Biochemist: What is the starting design, and how does it sit?

The target is an Activator of Hsp90 ATPase homologue 1/2-like C-terminal domain-containing protein: MNMPSAFASLPGAAGELSITRTFDAPRELVFRLWTDAEHVRRWWGPPAHPAAVLEMDVRPGGAWRGCLHGVEDGRKLWQGGVFQEVKAPERLAFTFAWDEEGERGLETLVTIDFTEQDGKTHMRFRQTPFQSAAERDGHQDGWNGSFDRFVDYLARTAL

The binder is a nanobody, numbered sequentially along its chain: QLQLVESGGGLVQAGGSMRLSCAASGFTFNDRMGWHRQAPGKQRELVAKIFRSKIKYDDSVKGRFTISRDNTKNTVYLQMNSLKVEDTAVYYCAASSRAGINELTYWGQGTQVTVSS

Predicted structure:
Amino acid sequence: MNMPSAFASLPGAAGELSITRTFDAPRELVFRLWTDAEHVRRWWGPPAHPAAVLEMDVRPGGAWRGCLHGVEDGRKLWQGGVFQEVKAPERLAFTFAWDEEGERGLETLVTIDFTEQDGKTHMRFRQTPFQSAAERDGHQDGWNGSFDRFVDYLARTAL
Amino acid sequence: QLQLVESGGGLVQAGGSMRLSCAASGFTFNDRMGWHRQAPGKQRELVAKIFRSKIKYDDSVKGRFTISRDNTKNTVYLQMNSLKVEDTAVYYCAASSRAGINELTYWGQGTQVTVSS
Repeated sequence: MNMPSAFASLPGAAGELSITRTFDAPRELVFRLWTDAEHVRRWWGPPAHPAAVLEMDVRPGGAWRGCLHGVEDGRKLWQGGVFQEVKAPERLAFTFAWDEEGERGLETLVTIDFTEQDGKTHMRFRQTPFQSAAERDGHQDGWNGSFDRFVDYLARTAL
Repeated sequence: QLQLVESGGGLVQAGGSMRLSCAASGFTFNDRMGWHRQAPGKQRELVAKIFRSKIKYDDSVKGRFTISRDNTKNTVYLQMNSLKVEDTAVYYCAASSRAGINELTYWGQGTQVTVSS
């Protein structure tokens, strides 16, 4: 993995975010709910900043774009990137960056692996590189909030 | 540990010039950096900020101050020309980074600029 020279001198823990989750559903359902914009826009973003806009062209080279809206302050937080891998039902990879004052912020790569065991989906979510543990941990908090919303959405959607 | 160190402050006569420097050290990106100032009895206020190709100045310093950066030295500069007594303040370097929904702002310890008439 090629990282910026200054960042590459750190042990991987500070520069890499890793989250694991188990979902009570087959991975084909989980994958569909992650790759269909009609579904993703309903659970994307943490509770205090849910997505108001989500557009996706789910194929290698396809772009995605979202806007999180702060429930209390109305702030619009734009983000987006490009899909690099779409291997249903087991793997997604896409680039991720915030829009920061009209410029693309720090670009990271999200990679997601789904495996299935006993009718449940094990997700391994990774994002790298971050410049500091504080940046990584803040993103981890946001993702965990979004994944909690996904769990609730999945429970309502699994028929 | 992230550290921002300002230098270049001091005493200067009105109409003069001064250049401030802010060196960043530790494990951080300086993509969004800027200068703020705090005069006695006032709140800290933005002077100038730089992010990639975007630069913004407070109206009170436009045309007199110039922010620039040297990515090879991880350093941001504030060139201050045509200084006025009203520019007297402690000048703080700031760096901001994105931590998900939140921003983290890091501050230097400040450097005093005193403009005498």

Structural biologist: All structures and binding outcomes here are computed, not measured. The binder's R32 in CDR1 and K49, F51, S53 and K54 in CDR2 meet an acidic target loop carrying E100, E101 and E103. In CDR3, S97, G100 and L104 contact the target's helical A134, E135 and H139, while I101 rests against target P46, H49 and L77. Each trial mutates the best design so far, the template.

Biochemist: Is the G100->N version a better binder than the template?

Structural biologist: No, it is predicted to be poorer. Asparagine keeps glycine's backbone hydrogen bond to target H139 and adds packing there, but binder I101 loses target P46. A side chain here may displace its neighbour.

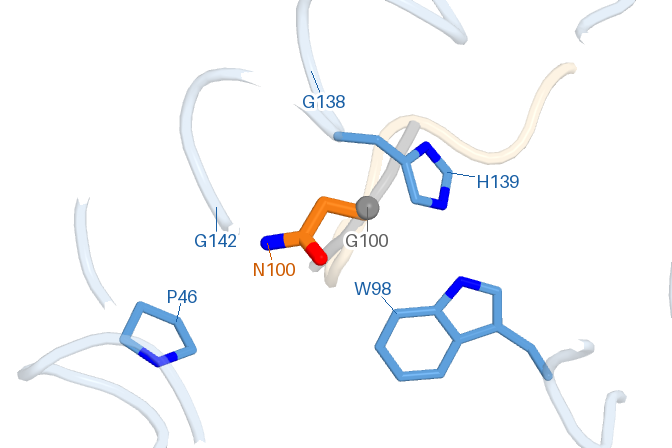
G100->N, with the old residue gray, the new orange, and target residues including P46 and H139 blue. Dashes in these pictures mark polar contacts in a single prediction; the text follows the consensus of the predictions, so the two can differ.

Biochemist: Should A99->R go into affinity maturation?

Structural biologist: No, it greatly undermines predicted binding. Alanine only grazes target A134, E135, G138 and H139. Arginine packs against A134, and binder I101 gains target L68 and W98, so the contacts don't explain the loss.

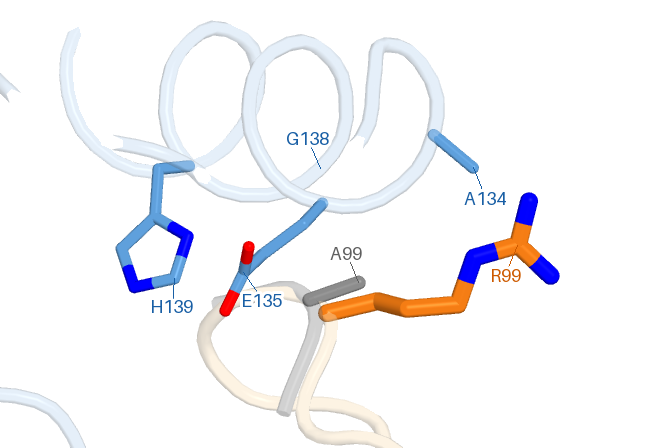
A99->R beside target A134, E135, G138 and H139.

Biochemist: Gain, loss or no change from R52->K?

Structural biologist: A predicted gain, so K52 enters the template. Lysine keeps arginine's hydrogen bond to the backbone of target R104 and adds packing against target E103. Its slimmer tip may fit this acidic loop better.

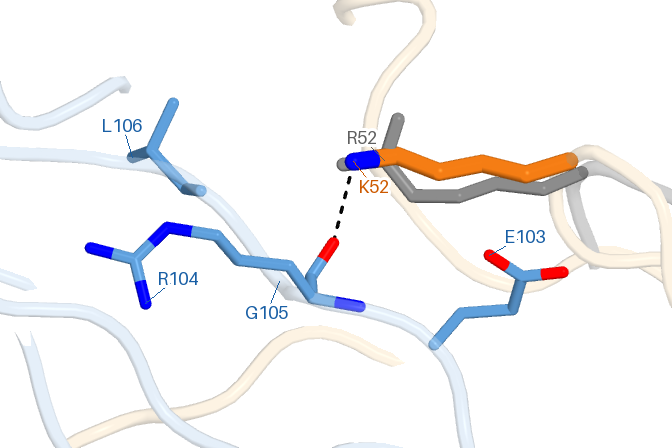
R52->K beside target E103 and R104.

Biochemist: Does T28->H make a better binder?

Structural biologist: No, the two are predicted to be on par, and T28 stays. Histidine still lies against target Q131 but loses threonine's hydrogen bond to it. Nearby in CDR1, N30 gains a backbone hydrogen bond to Q131, perhaps compensating.

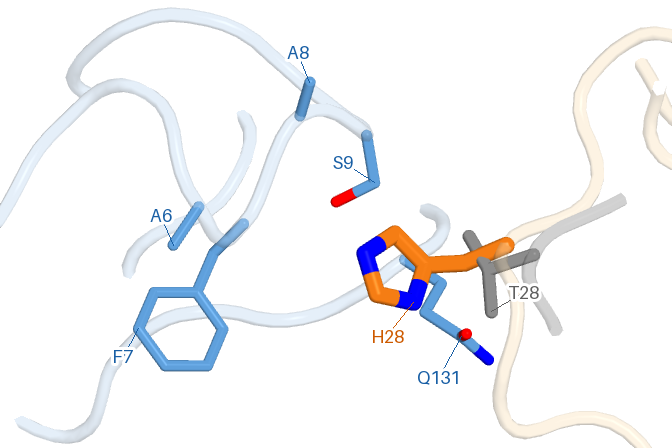
T28->H beside target Q131 and A6 through S9.

Biochemist: Should K52->A be carried forward?

Structural biologist: No, it is expected to weaken binding. Alanine still touches target E103 but cannot hydrogen-bond to the backbone of target R104, and binder N30 loses target L106. Both arginine and lysine make that bond, suggesting that a long donor matters here.

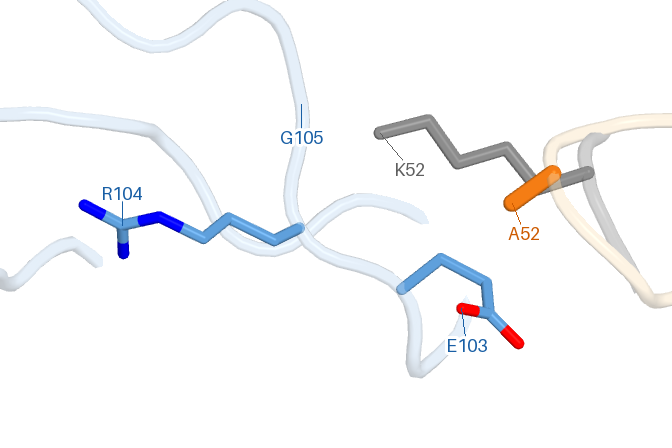
K52->A beside target E103, R104 and G105.

Biochemist: Is G100->Q a gain, a loss or neither?

Structural biologist: A large predicted loss. Glutamine retains the backbone bond to target H139 and adds packing against target W98, G138, H139 and G142, yet binder I101 again loses target P46. The extra contacts may reflect crowding.

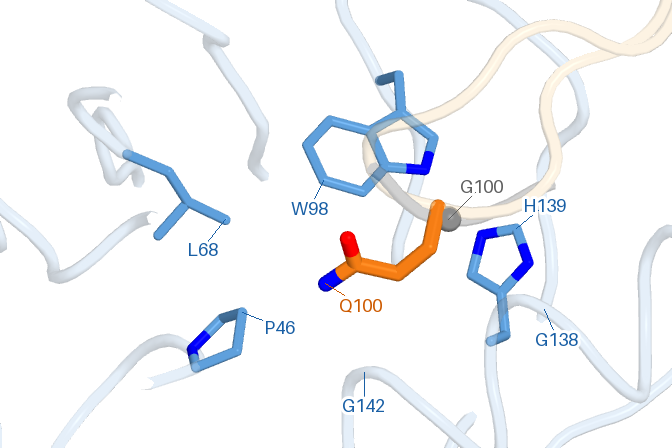
G100->Q beside target W98, G138, H139 and G142.

Biochemist: Does G100->S bind better than the template?

Structural biologist: No, it is modelled as poorer. Serine keeps the backbone bond and packs against target H139, but binder I101 loses target P46 and binder K52 loses its packing on target E103. Even a small side chain seems unwelcome, so glycine may provide a close fit or a backbone shape the others cannot.

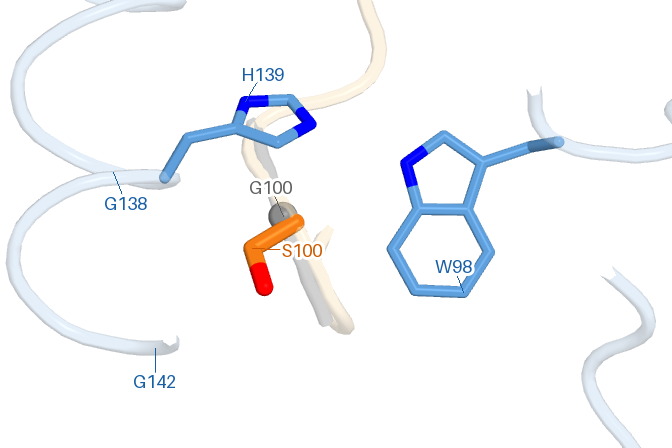
G100->S beside target G138, H139 and G142.

Biochemist: Does I101->P belong in affinity maturation?

Structural biologist: It is optional, as predicted binding is about the same. Proline keeps target P46 and H49 but gives up target L77 and a backbone hydrogen bond to target R75, which therefore seem dispensable. I101 stays.

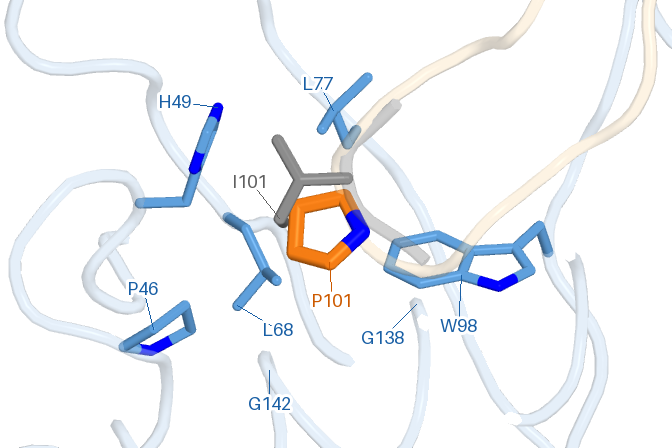
I101->P beside target P46, H49 and L77.

Biochemist: Gain, loss or no change from S53->R?

Structural biologist: No real change is predicted, so S53 stays. Serine's side-chain and backbone hydrogen bonds to target E103 give way to packing and a salt bridge with the same glutamate, apparently an even trade.

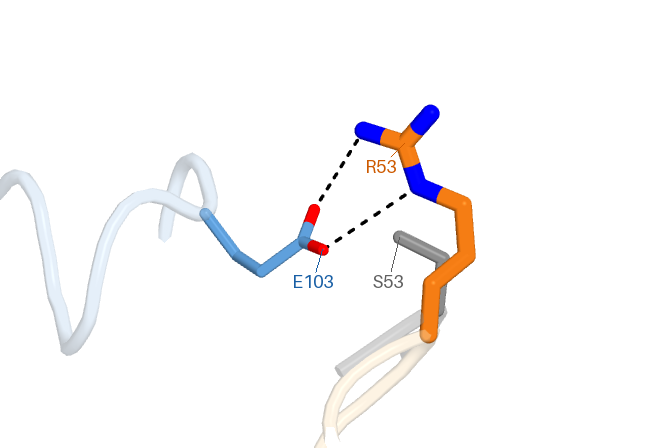
S53->R beside target E103.

Biochemist: Is the I101->L version a better binder?

Structural biologist: No, the predictions put them level, and the template stands. Leucine preserves the packing against target P46 and H49 and the backbone bond to target R75. It loses target L77, and binder T28 loses its hydrogen bond to target Q131, at little apparent cost.

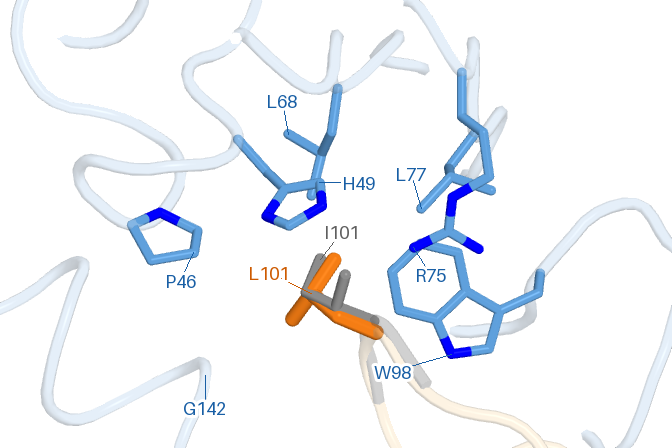
I101->L beside target P46, H49, R75 and L77.

Biochemist: Should R32->K go forward?

Structural biologist: Yes, it boosts predicted binding and joins the template. Lysine keeps the template's salt bridges to target E100 and E101, and packs against both where arginine packs only against E101. Binder R98 also gains packing and a salt bridge with target E100, although the binder's own E103 now sits near that like charge. With the charge at position 32 unchanged, better fit is the likely reason.

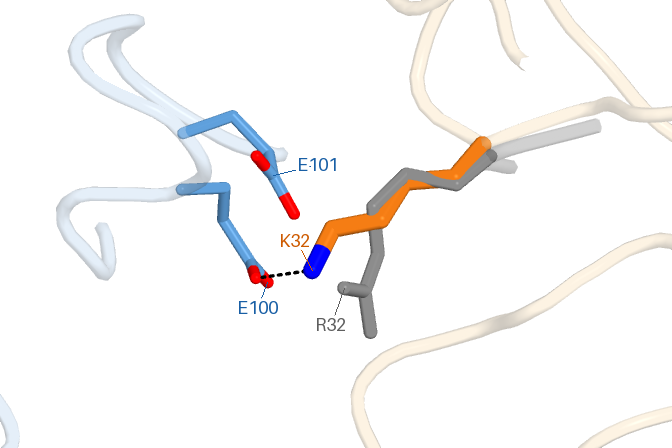
R32->K beside target E100 and E101.

Biochemist: Which way does D31->S go, if either?

Structural biologist: It is a predicted loss. This CDR1 aspartate hydrogen-bonds to target Q131 but lies near the negative target E135. Serine removes that repulsion yet hardly reaches Q131, and binder R98 loses its salt bridge to target E100. Removing the charge alone seems insufficient.

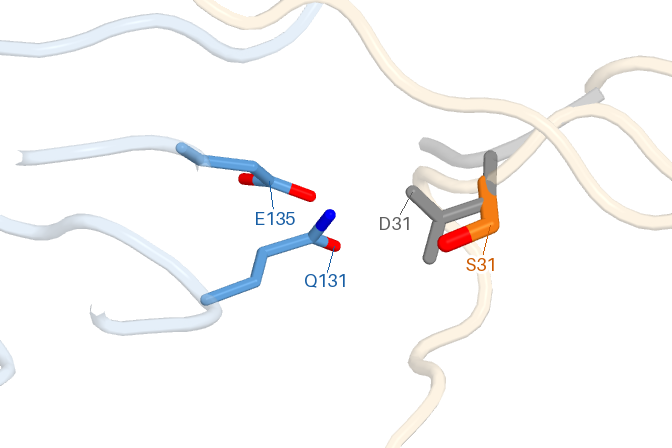
D31->S beside target Q131 and E135.

Biochemist: Does D31->Y make a better binder?

Structural biologist: Yes, it is predicted to be better, and Y31 enters the template. Tyrosine packs against target Q131 and replaces the repulsion from target E135 with a hydrogen bond. Unlike serine, it sheds the charge while staying in contact, which may explain the difference. Binder F51 gains target G105, and binder L104 gains target E135. The improvement comes despite lost packing of binder T28 on target Q131 and lost salt bridges from binder K32 and R98 to target E101 and E100, respectively.

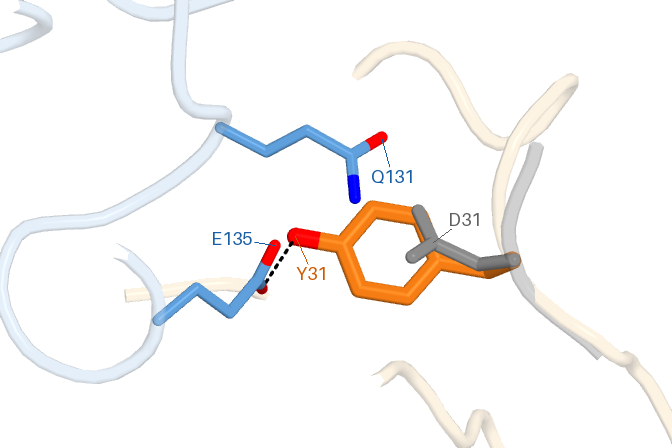
D31->Y beside target Q131 and E135.

Biochemist: Should I101->F go into affinity maturation?

Structural biologist: It is optional, since computed binding seems unaffected. The ring keeps isoleucine's contacts and also reaches target L68, W98 and G142. However, binder Y31 loses its hydrogen bond to target E135, and binder R98 its packing on target E100, possibly cancelling any benefit. I101 stays.

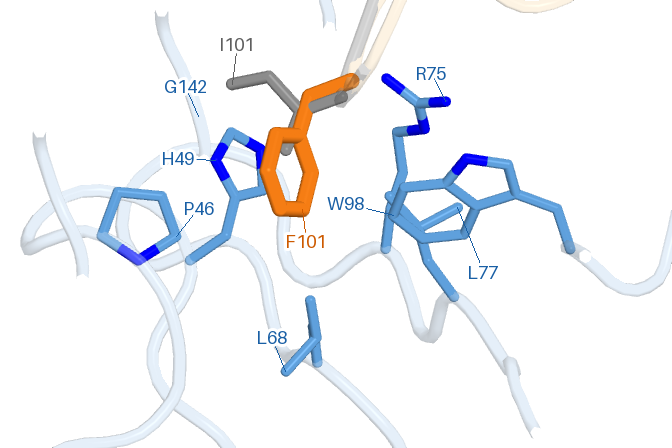
I101->F beside target P46, H49, L68, L77 and W98.

Biochemist: Gain, loss or no change from L104->I?

Structural biologist: Essentially no predicted change, so L104 stays. Leucine lies against target A134 and E135, while isoleucine keeps only A134, suggesting that the second contact adds little.

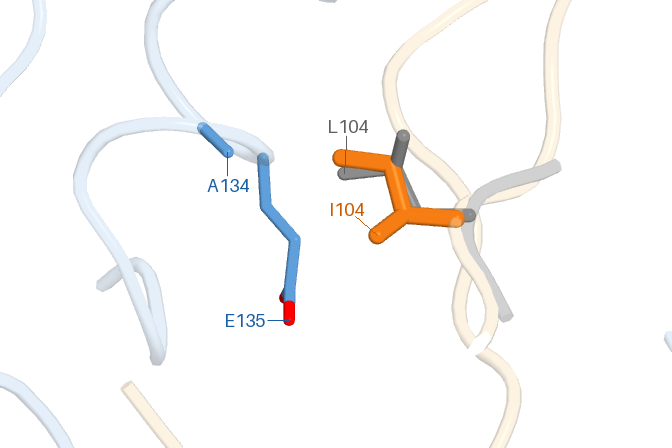
L104->I beside target A134 and E135.

Biochemist: Which design comes out best overall?

Structural biologist: The one carrying D31->Y + R32->K + R52->K. It is predicted to bind far better than the start, and its interface is modelled with confidence.

Its sequence is: QLQLVESGGGLVQAGGSMRLSCAASGFTFNYKMGWHRQAPGKQRELVAKIFKSKIKYDDSVKGRFTISRDNTKNTVYLQMNSLKVEDTAVYYCAASSRAGINELTYWGQGTQVTVSS

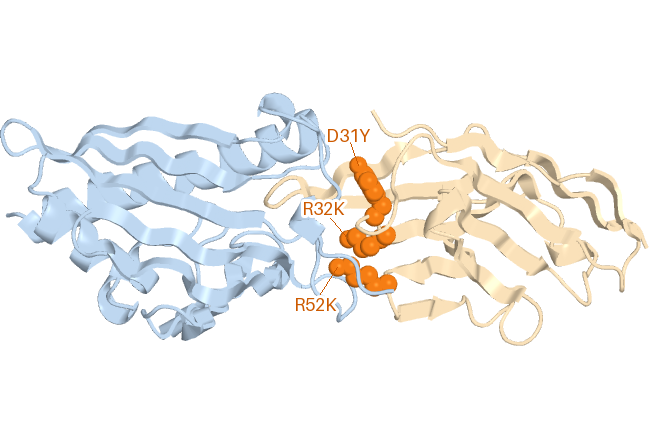
The final complex, with the target pale blue, the binder pale orange, and binder side chains Y31, K32 and K52 as orange spheres.

Biochemist: What does this target want from a binder?

Structural biologist: The predictions favor positive charges and hydrogen-bond donors around its acidic loop. On the binder, that means lysine over arginine at 32 and 52, with serine or arginine at 53. K49, F51 and R98 also contact that loop, though no trial tests them. At binder position 31, they favor tyrosine, which is neutral and long enough to engage target Q131 and E135.

In CDR3, they favor glycine at 100 against target H139 and alanine at 99. Position 101 accepts isoleucine, leucine, proline or phenylalanine, all nonpolar and all touching target P46 and H49, while 104 accepts leucine or isoleucine against target A134.

They disfavor adding a side chain at binder position 100, placing arginine at 99, and shortening 52 to alanine or 31 to serine. Extra contacts alone do not ensure better predicted binding.